The binder covers a mixed patch of helices, strands and loops on its target, a nitroreductase family deazaflavin-dependent oxidoreductase from an unclassified Streptomyces. The strands offer hydrophobic side chains and exposed backbone, with tyrosines and arginines nearby. A 71-residue minibinder lays its first and third helices across this surface.

Target sequence: MADMAAFRHGTATGRKVSRWSRWVQRVNNVAHVALYERTNGRLGKRMLGNQVGILTTRRPQGGDPYSVPLFTFPDGEDVVVVASYRGSVHHPRWYRNLLADPDAVLRVGGRVRPVRATVMEGDERAEWWQRIVDGFQGYAEYQRRTSRELPLVRLTPRPDAE

Starting binder: MKSKSEALEELMAVLQELVDEADDERTARRFAGRIARRAEEALDAGVDPEDINELQEIHFELARENREAAR

Backbone model:
């Protein structure tokens, strides 16, 4: 099987794998991969039309991986996710991790992709929020329970480079 | 009275709270009653029992792996 270097720019000669690239490989090798592959990435799709993905972020201190399952909302090659935490005054840990380091790894449908996170704002956020709540009314209920706007995060595929 | 989507979202929310908050098995056990109640509500709403089991399994496994990765 081609290693992660085969996916990366400038790796035709087998040059050094970056620390970021090694971290991505480590995430791909953890035990939860086998469980997710058993479902073939179908989790949630029968009921809601959207797959559950596994998002792995870096903890702010030391960069240790932190993984969470999320419903995913595809937009071409991008994926939108919602930082919902039962209307709590706290944002989810994965969201806070992304504020400190927007580089992450997303596993959806058997594919593992390095991604860069951006928080959606303005008209883009408003349009996507409406689209999401039309399909998932539970998010509208959470928004009513909190004074804080639930963040929407766009995950964009990135090349795995230093 | 809950739809499938509402029941499933509430189950996901308590499972994600478990992942964020359970630093050890003792803390994780405090979520057991809340998870069981949400799982039963999802069953009553018509969610496939295998989907409920898989959601629980993946969240428990990720919580464990997150704790181990921090060592």
């Amino acid at each position: 099987m081609a290693d992660m270097a085969a996916f990366r720019h400038g790796t035709a000669t087998g040059r050094k794998v970056s620390r970021w690239s090694r971290w991505v490989q480590r995430v791909n090798n953890v035990a939860h991969v086998a469980l997710y592959e058993r479902t073939n990435g179908r989790l949630g799709k029968r009921m809601l039309g959207n797959q559950v993905g596994i998002l792995t972020t870096r903890r702010p201190q030391g960069g240790d991986p932190y993984s969470v399952p999320l419903f995913t909302f595809p937009d071409g090659e991008d994926v939108v996710v919602v930082a919902s935490y039962r209307g709590s005054v706290h944002h989810p840990r994965w969201y806070r991790n992304l504020l400190a380091d927007p580089d992450a790894v997303l596993r959806v449908g058997g594919r593992v992709r390095p991604v860069r996170a951006t928080v959606m704002e303005g008209d883009e956020r408003a349009e996507w929020w409406q689209r999401i709540v039309d399909g998932f009314q539970g998010y509208a209920e959470y928004q009513r329970r909190t004074s804080r706007e639930l963040p929407l995060v766009r995950l964009t595929p990135r090349p795995d480079a230093e | 009275m809950k739809s499938k989507s509402e029941a499933l979202e509430e189950l996901m929310a308590v499972l994600q709270e478990l992942v964020d908050e359970a630093d050890d098995e003792r803390t994780a056990r405090r979520f057991a009653g809340r998870i069981a109640r949400r799982a039963e509500e999802a069953l009553d709403a018509g969610v496939d029992p295998e989907d409920i089991n898989e959601l629980q399994e993946i969240h428990f496994e990720l919580a464990r792996e997150n704790r181990e990765a921090a060592r």

Every structure and verdict here comes from computation rather than measurement. Each design alters the incumbent, the best binder so far, and its swaps are kept only if it takes the incumbent's place.

## Design 1: Asp48→Tyr

Asp48, in a binder loop, only grazes target Arg46. The affinity prediction for Asp48→Tyr is a decline from the incumbent. The variant cannot be placed reliably on the target, and so faint an original contact does not explain why.

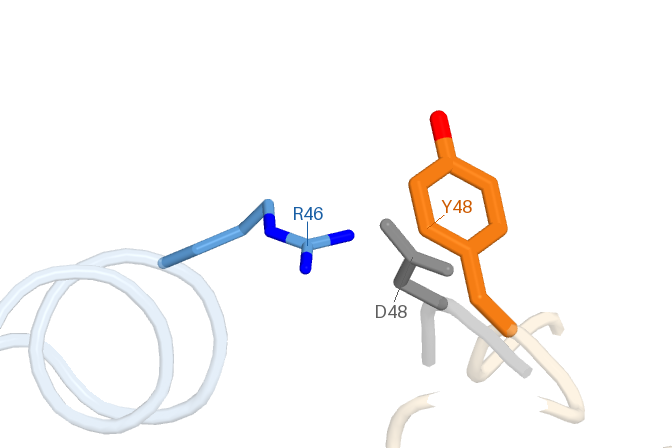
Asp48→Tyr near target Arg46, with the old side chain gray, the new one orange and the target blue. Throughout, dashed lines are the polar contacts of just the one model drawn; the text follows the consensus of the predictions, so the two can differ.

## Design 2: Met12→Val

Met12, on the binder's first helix, rests against target Phe71. The Met12→Val variant is predicted to lose much of its affinity. No dependable binding mode emerges. Short, branched valine probably cannot reach the ring, and it suits a helix less well.

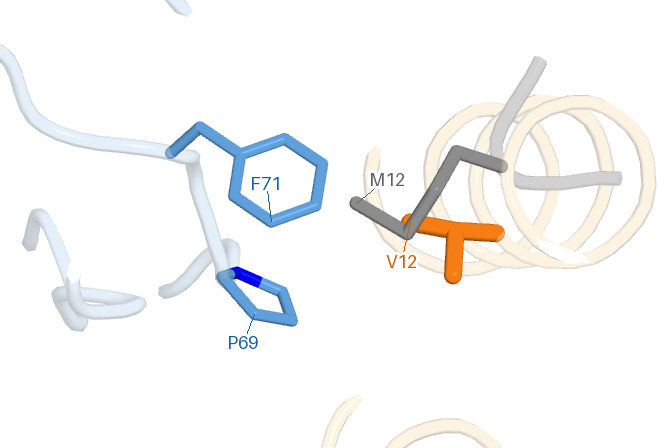
Met12→Val with target Pro69 and Phe71.

## Design 3: Glu21→Arg

Glu21, late in the first helix, hydrogen-bonds to target Tyr85. When you put Glu21→Arg into the binder, predicted affinity falls. The binder's placement becomes uncertain, perhaps because arginine cannot accept a hydrogen bond as glutamate does.

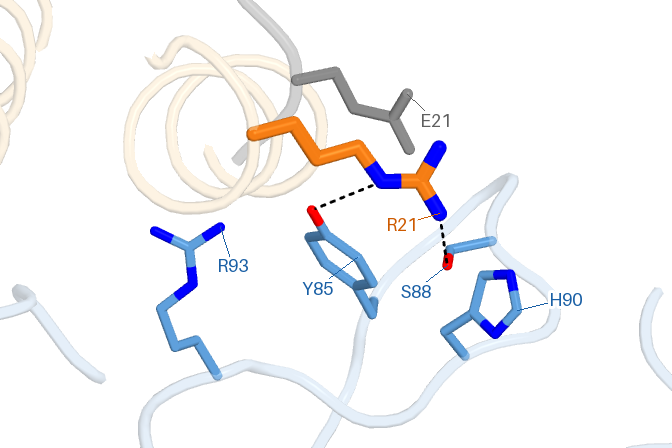
Glu21→Arg with target Tyr85, Ser88, His90 and Arg93.

## Design 4: Gln16→Glu

Gln16, on the first helix, hydrogen-bonds to the backbone of target Pro69. In predicted binding, Gln16→Glu makes the binder inferior to the incumbent. Glutamate merely brushes target Pro69, Leu70 and Tyr85, although binder Leu55 gains contact with target Met47. Proline's backbone carbonyl needs a donor, so losing the glutamine amide is the likely cost.

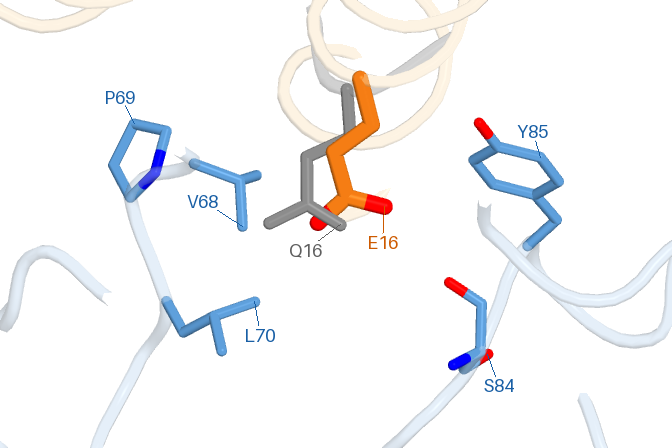
Gln16→Glu among target Pro69, Leu70 and Tyr85.

## Design 5: Glu65→Gln

Glu65, on the binder's third helix, leans on target His32 and hydrogen-bonds to the backbone there and at Ala31. Against the target, Glu65→Gln is predicted to perform far worse than the incumbent. No convincing complex forms. Backbone amides at the start of a target helix may favor a negative charge over a neutral look-alike.

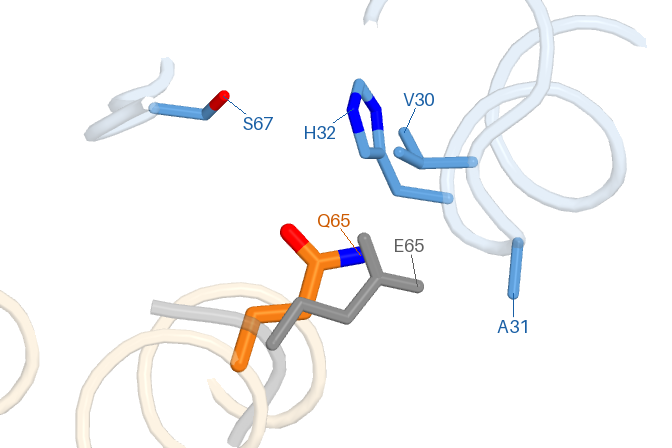
Glu65→Gln laid onto the earlier pose, beside target Val30, Ala31 and His32.

## Design 6: Asp51→Ser

Asp51, on the third helix, forms a salt bridge with target Arg46 and touches Met47. The affinity forecast for Asp51→Ser is a steep decline from the incumbent. The pose is unresolved, but serine may be too small to maintain contact with this patch.

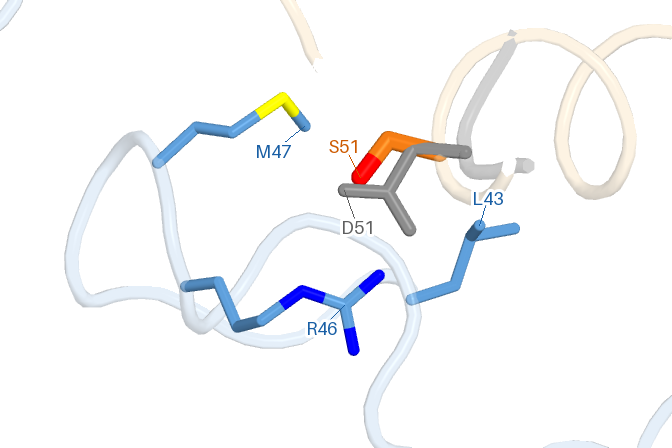
Asp51→Ser laid onto the earlier pose, with target Leu43, Arg46 and Met47.

## Design 7: Leu62→Val

Leu62, on the third helix, sits against target His32, Ser67, Val68 and Pro69. The Leu62→Val variant gains a great deal of predicted affinity and becomes the incumbent. Valine retains Ser67 and Pro69, while binder Leu55 meets target Met47 and binder Asp51 loses its bridge to target Arg46. A smaller side chain plausibly lets the helix settle more comfortably.

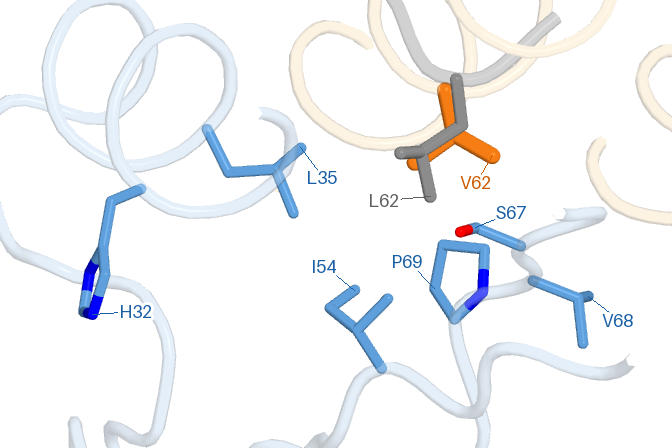
Leu62→Val among target His32, Ser67, Val68 and Pro69.

## Design 8: Glu65→Arg

In the new incumbent, Glu65 lies against target Val30. When you put Glu65→Arg into the binder, predicted affinity falls sharply. Arginine finds no lasting partner, and the binder shifts, with its Gln16 and Asp20 losing contacts to target Tyr85. This again suggests a preference for an acid here.

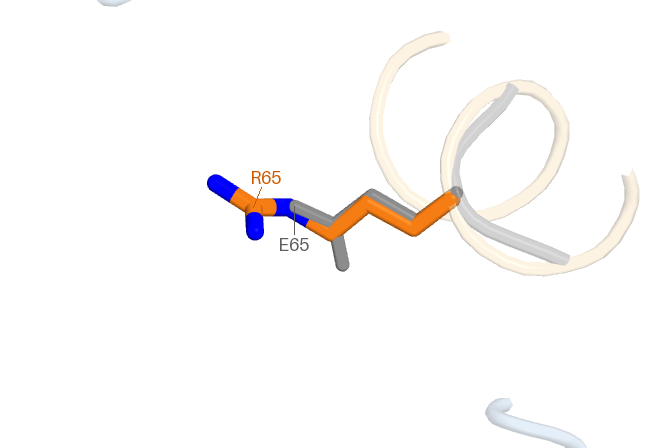
Glu65→Arg, with the old binder laid onto the new pose and no target residue close enough to draw.

## Design 9: Met12→Tyr

Met12 now touches target Pro69, Leu70 and Phe71. In modelled binding, Met12→Tyr makes the binder superior to the incumbent, and it is carried forward. Tyrosine keeps Leu70 and Phe71 and adds a hydrogen bond to the Phe71 backbone. Binder Glu9 and Ile58 also gain contacts with target Gln137 and Ile54, respectively. Long reach with a polar tip probably suits this exposed strand.

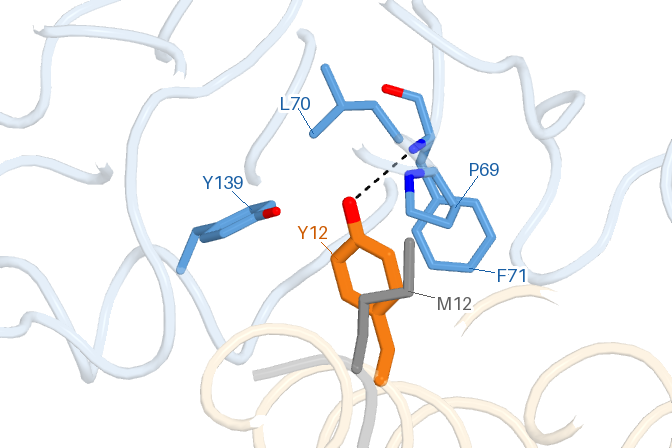
Met12→Tyr with target Pro69, Leu70, Phe71 and Tyr139.

## Design 10: Ala13→Val + Ala70→Arg

Ala13, on the first helix, touches target Arg86, while Ala70, on the third, skims target Arg59 and Asp64. Against the target, the pair is predicted to perform on par with the incumbent, which stays. Val13 reaches target Tyr142, and Arg70 contacts target Arg59 but brings positive charge close to it and Arg93. Gains and costs may cancel.

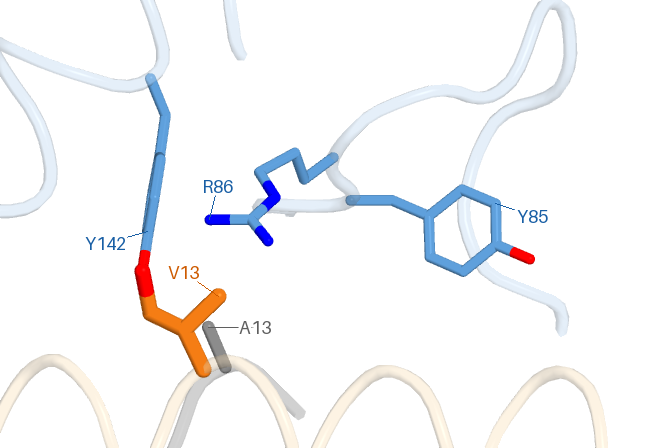
Ala13→Val with target Tyr85, Arg86 and Tyr142.

## Design 11: Ala13→Leu

Ala13, beside target Arg86, now changes alone. The affinity prediction for Ala13→Leu shows no real departure from the incumbent. Leucine keeps Arg86 and adds target Tyr142, so there seems to be room for bulk but little reward.

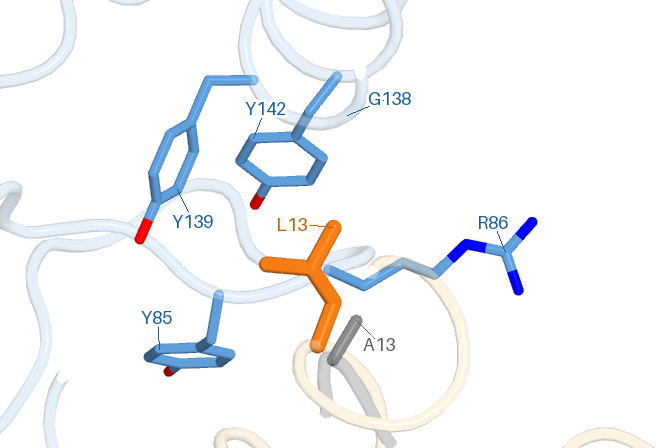
Ala13→Leu with target Tyr85, Arg86, Gly138 and Tyr142.

## Design 12: Glu21→Pro

Glu21 still hydrogen-bonds to target Tyr85. The Glu21→Pro variant suffers a large loss of predicted affinity. Proline makes no stable contact, the binder moves, and its Leu8, Glu9 and Tyr12 all lose interactions. Besides removing the hydrogen bond, proline may distort the end of the helix.

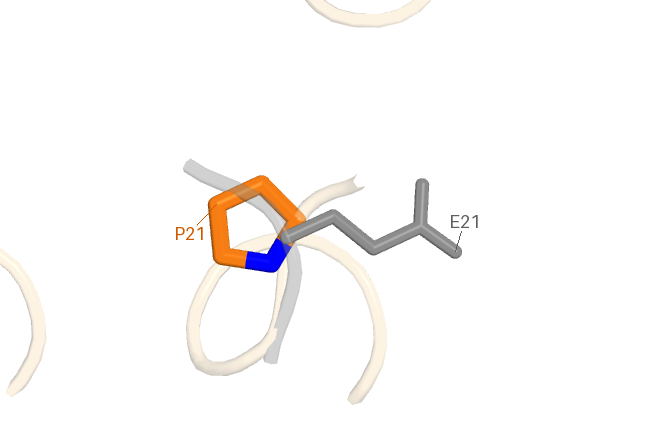
Glu21→Pro, with the old binder laid onto the new pose and no target residue within drawing range.

## Design 13: Ala70→Pro

Ala70, near the binder's C-terminus, lightly brushes target Arg59 and Asp64. When you put Ala70→Pro into the binder, predicted affinity holds, so alanine stays. Proline grazes only Asp64, and binder Asp48, Asp51 and Glu54 let go of target Arg42. This late in the chain, proline probably has little helix to disrupt.

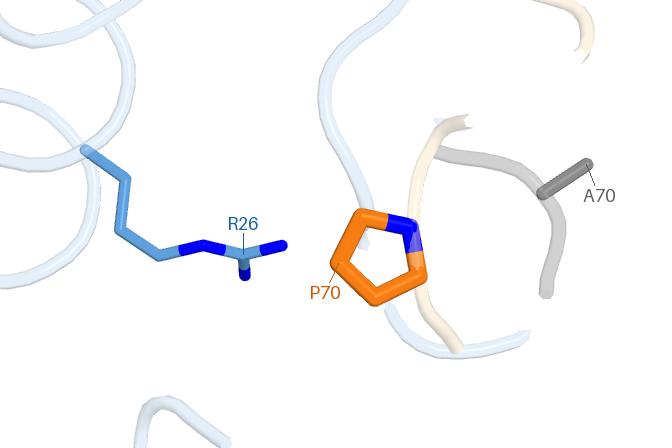
Ala70→Pro with target Arg26, the old binder laid onto the new pose.

## Design 14: Val19→Tyr + Glu65→Met

Val19, on the first helix, touches target Val68 and hydrogen-bonds through its backbone to Tyr66. Binder Glu65 contacts target Ala31 and bonds to His32. In predicted binding, the pair makes the binder far inferior to the incumbent. It docks differently, with Tyr19 just reaching target Val52 and Met65 among target Phe71, Phe136, Tyr139 and Tyr142. Losing the acid fits earlier results, but either swap could contribute.

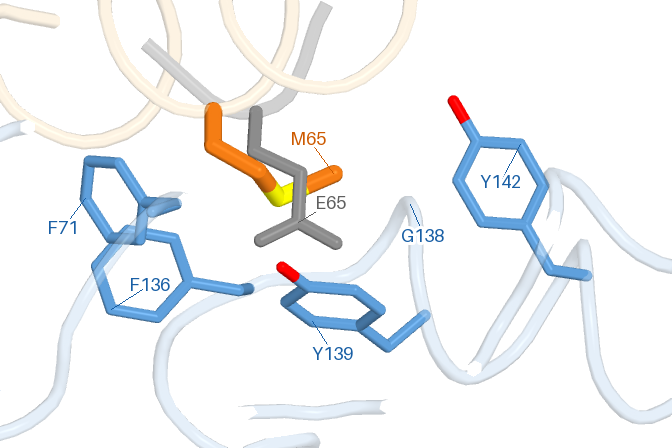
Glu65→Met with target Phe71, Phe136, Tyr139 and Tyr142, the old binder laid onto the new pose.

## Design 15: Tyr12→Asp + Asp48→Tyr

Tyr12 engages target Leu70 and Phe71, while binder Asp48 now forms a salt bridge with target Arg42. Against the target, this variant is expected to perform far worse than the incumbent. It has no trustworthy pose. Losing both aromatic packing and a charge pair is a plausible cause, though their shares cannot be separated.

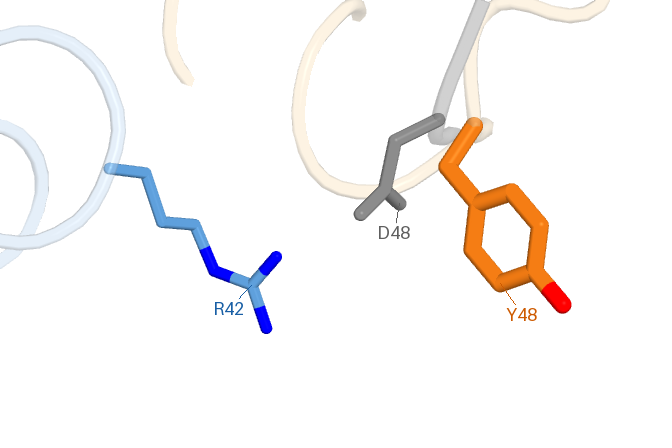
Asp48→Tyr laid onto the earlier pose, beside target Arg42.

## Design 16: Glu61→Lys

Glu61, on the third helix, lies against target His32 and Leu35. The affinity forecast for Glu61→Lys is essentially no change, and the incumbent stands. Lysine retains His32 as the pose shifts and some contacts with target Arg42 and Leu35 disappear. Charge apparently matters little at this position.

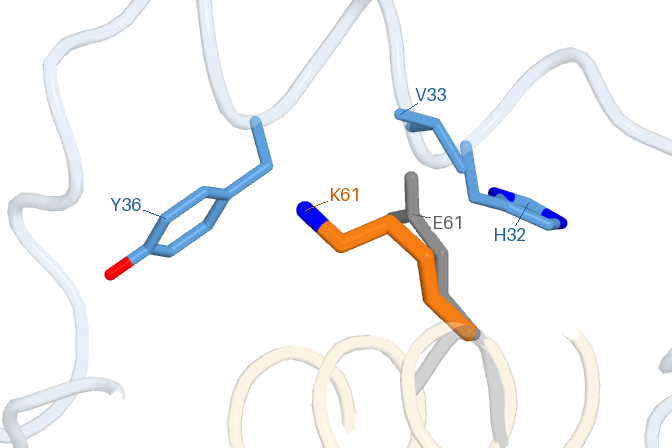
Glu61→Lys with target His32, Val33 and Tyr36, the old binder laid onto the new pose.

## Design 17: Glu9→Met + Asp20→Asn

On the first helix, Glu9 touches target Leu48 and Phe136 and bonds to the backbone of Gln137 and Gly138. Binder Asp20 touches target Pro92 and hydrogen-bonds with Tyr85 and Arg93. The double variant gains predicted affinity and becomes the incumbent. Met9 nestles against target Phe136, Gly138, Tyr139 and Tyr142, while Asn20 preserves the aspartate's hydrogen bonds. Methionine may suit those aromatic neighbors, but neither swap is tested alone.

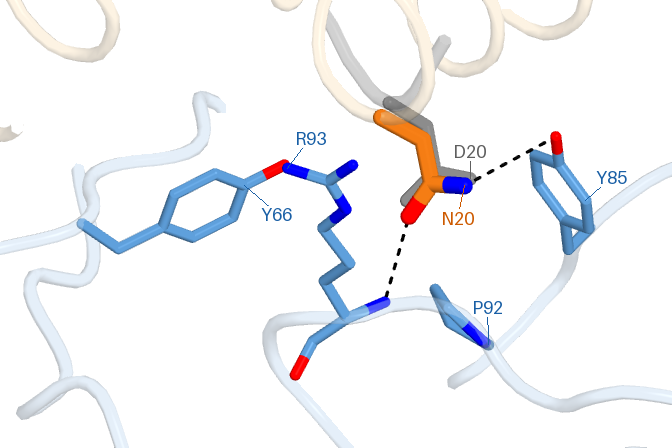
Asp20→Asn with target Tyr66, Tyr85, Pro92 and Arg93.

## Design 18: Asp51→Trp

Asp51 once more pairs with target Arg46 and touches Met47. When you put Asp51→Trp into the binder, computed affinity holds, so aspartate stays. Tryptophan bonds to the backbone of target Arg42 and spreads over Leu43, Met47, Val52 and Phe71. This packing, beyond the reach of serine, may make up for the salt bridge.

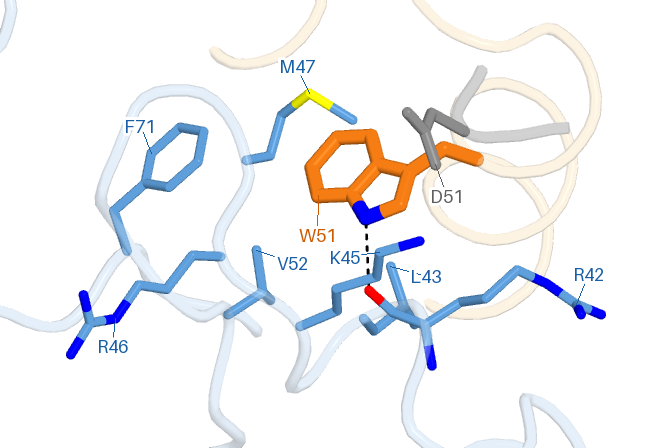
Asp51→Trp among target Arg42, Leu43, Arg46, Met47, Val52 and Phe71.

## Design 19: Tyr12→Met + Asn20→Ile

Tyr12 hydrogen-bonds to the backbone of target Phe71, and binder Asn20 to target Tyr85 and Arg93. In modelled binding, the pair leaves the binder far inferior to the incumbent. In a shifted pose, Met12 touches target Pro69 through Phe71 and Ile20 touches target Tyr85. Both positions lose their hydrogen bonds, which nonpolar contact seemingly cannot replace.

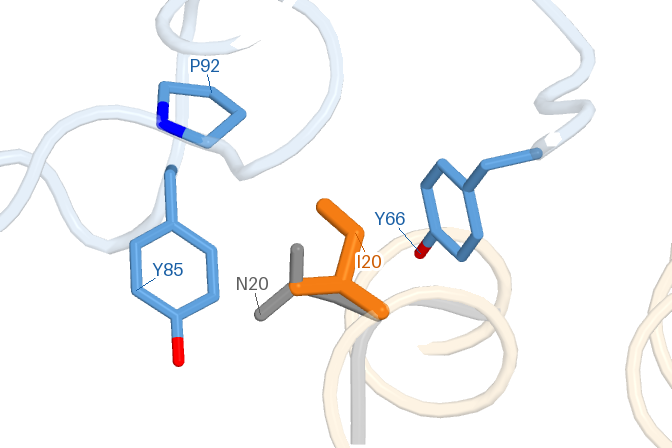
Asn20→Ile with target Tyr66, Tyr85 and Pro92, the old binder laid onto the new pose.

## What this target wants

The best design overall comes from Design 17. It carries Glu9→Met + Met12→Tyr + Asp20→Asn + Leu62→Val and is predicted to bind far better than the start, with a confidently modelled interface.

Final binder: MKSKSEALMELYAVLQELVNEADDERTARRFAGRIARRAEEALDAGVDPEDINELQEIHFEVARENREAAR

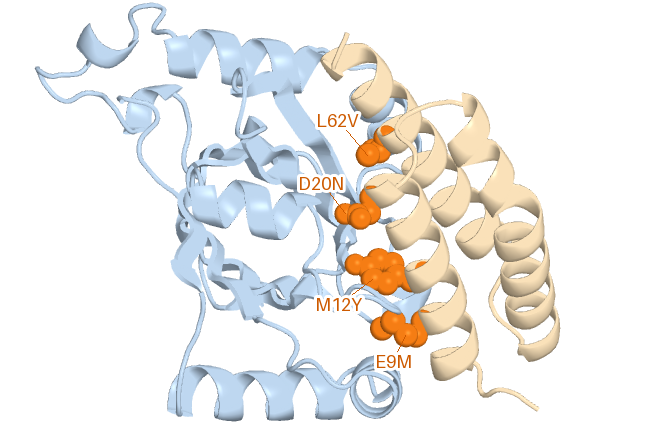
The final complex, with the target pale blue, the binder pale orange and the changed side chains as orange spheres.

On the binder's first helix, the predictions favor packing combined with hydrogen bonds: tyrosine at 12 for target Phe71, a donor such as glutamine at 16 for the target's Pro69 backbone, and glutamate at 21 for target Tyr85. Methionine at 9, facing the target's aromatic patch, and asparagine at 20 are favored as a pair.

On the third helix, they favor compact valine at 62 against target Pro69, glutamate at 65 beside target Ala31 and His32, and either an acid or a broad aromatic at 51. Binder positions 13, 61 and 70 tolerate the swaps tried without benefiting. The predictions argue against short side chains at 12, serine at 51, tyrosine at 48, arginine or proline at 21, removing the acid at 65, and giving up the hydrogen bonds at 12 and 20 together.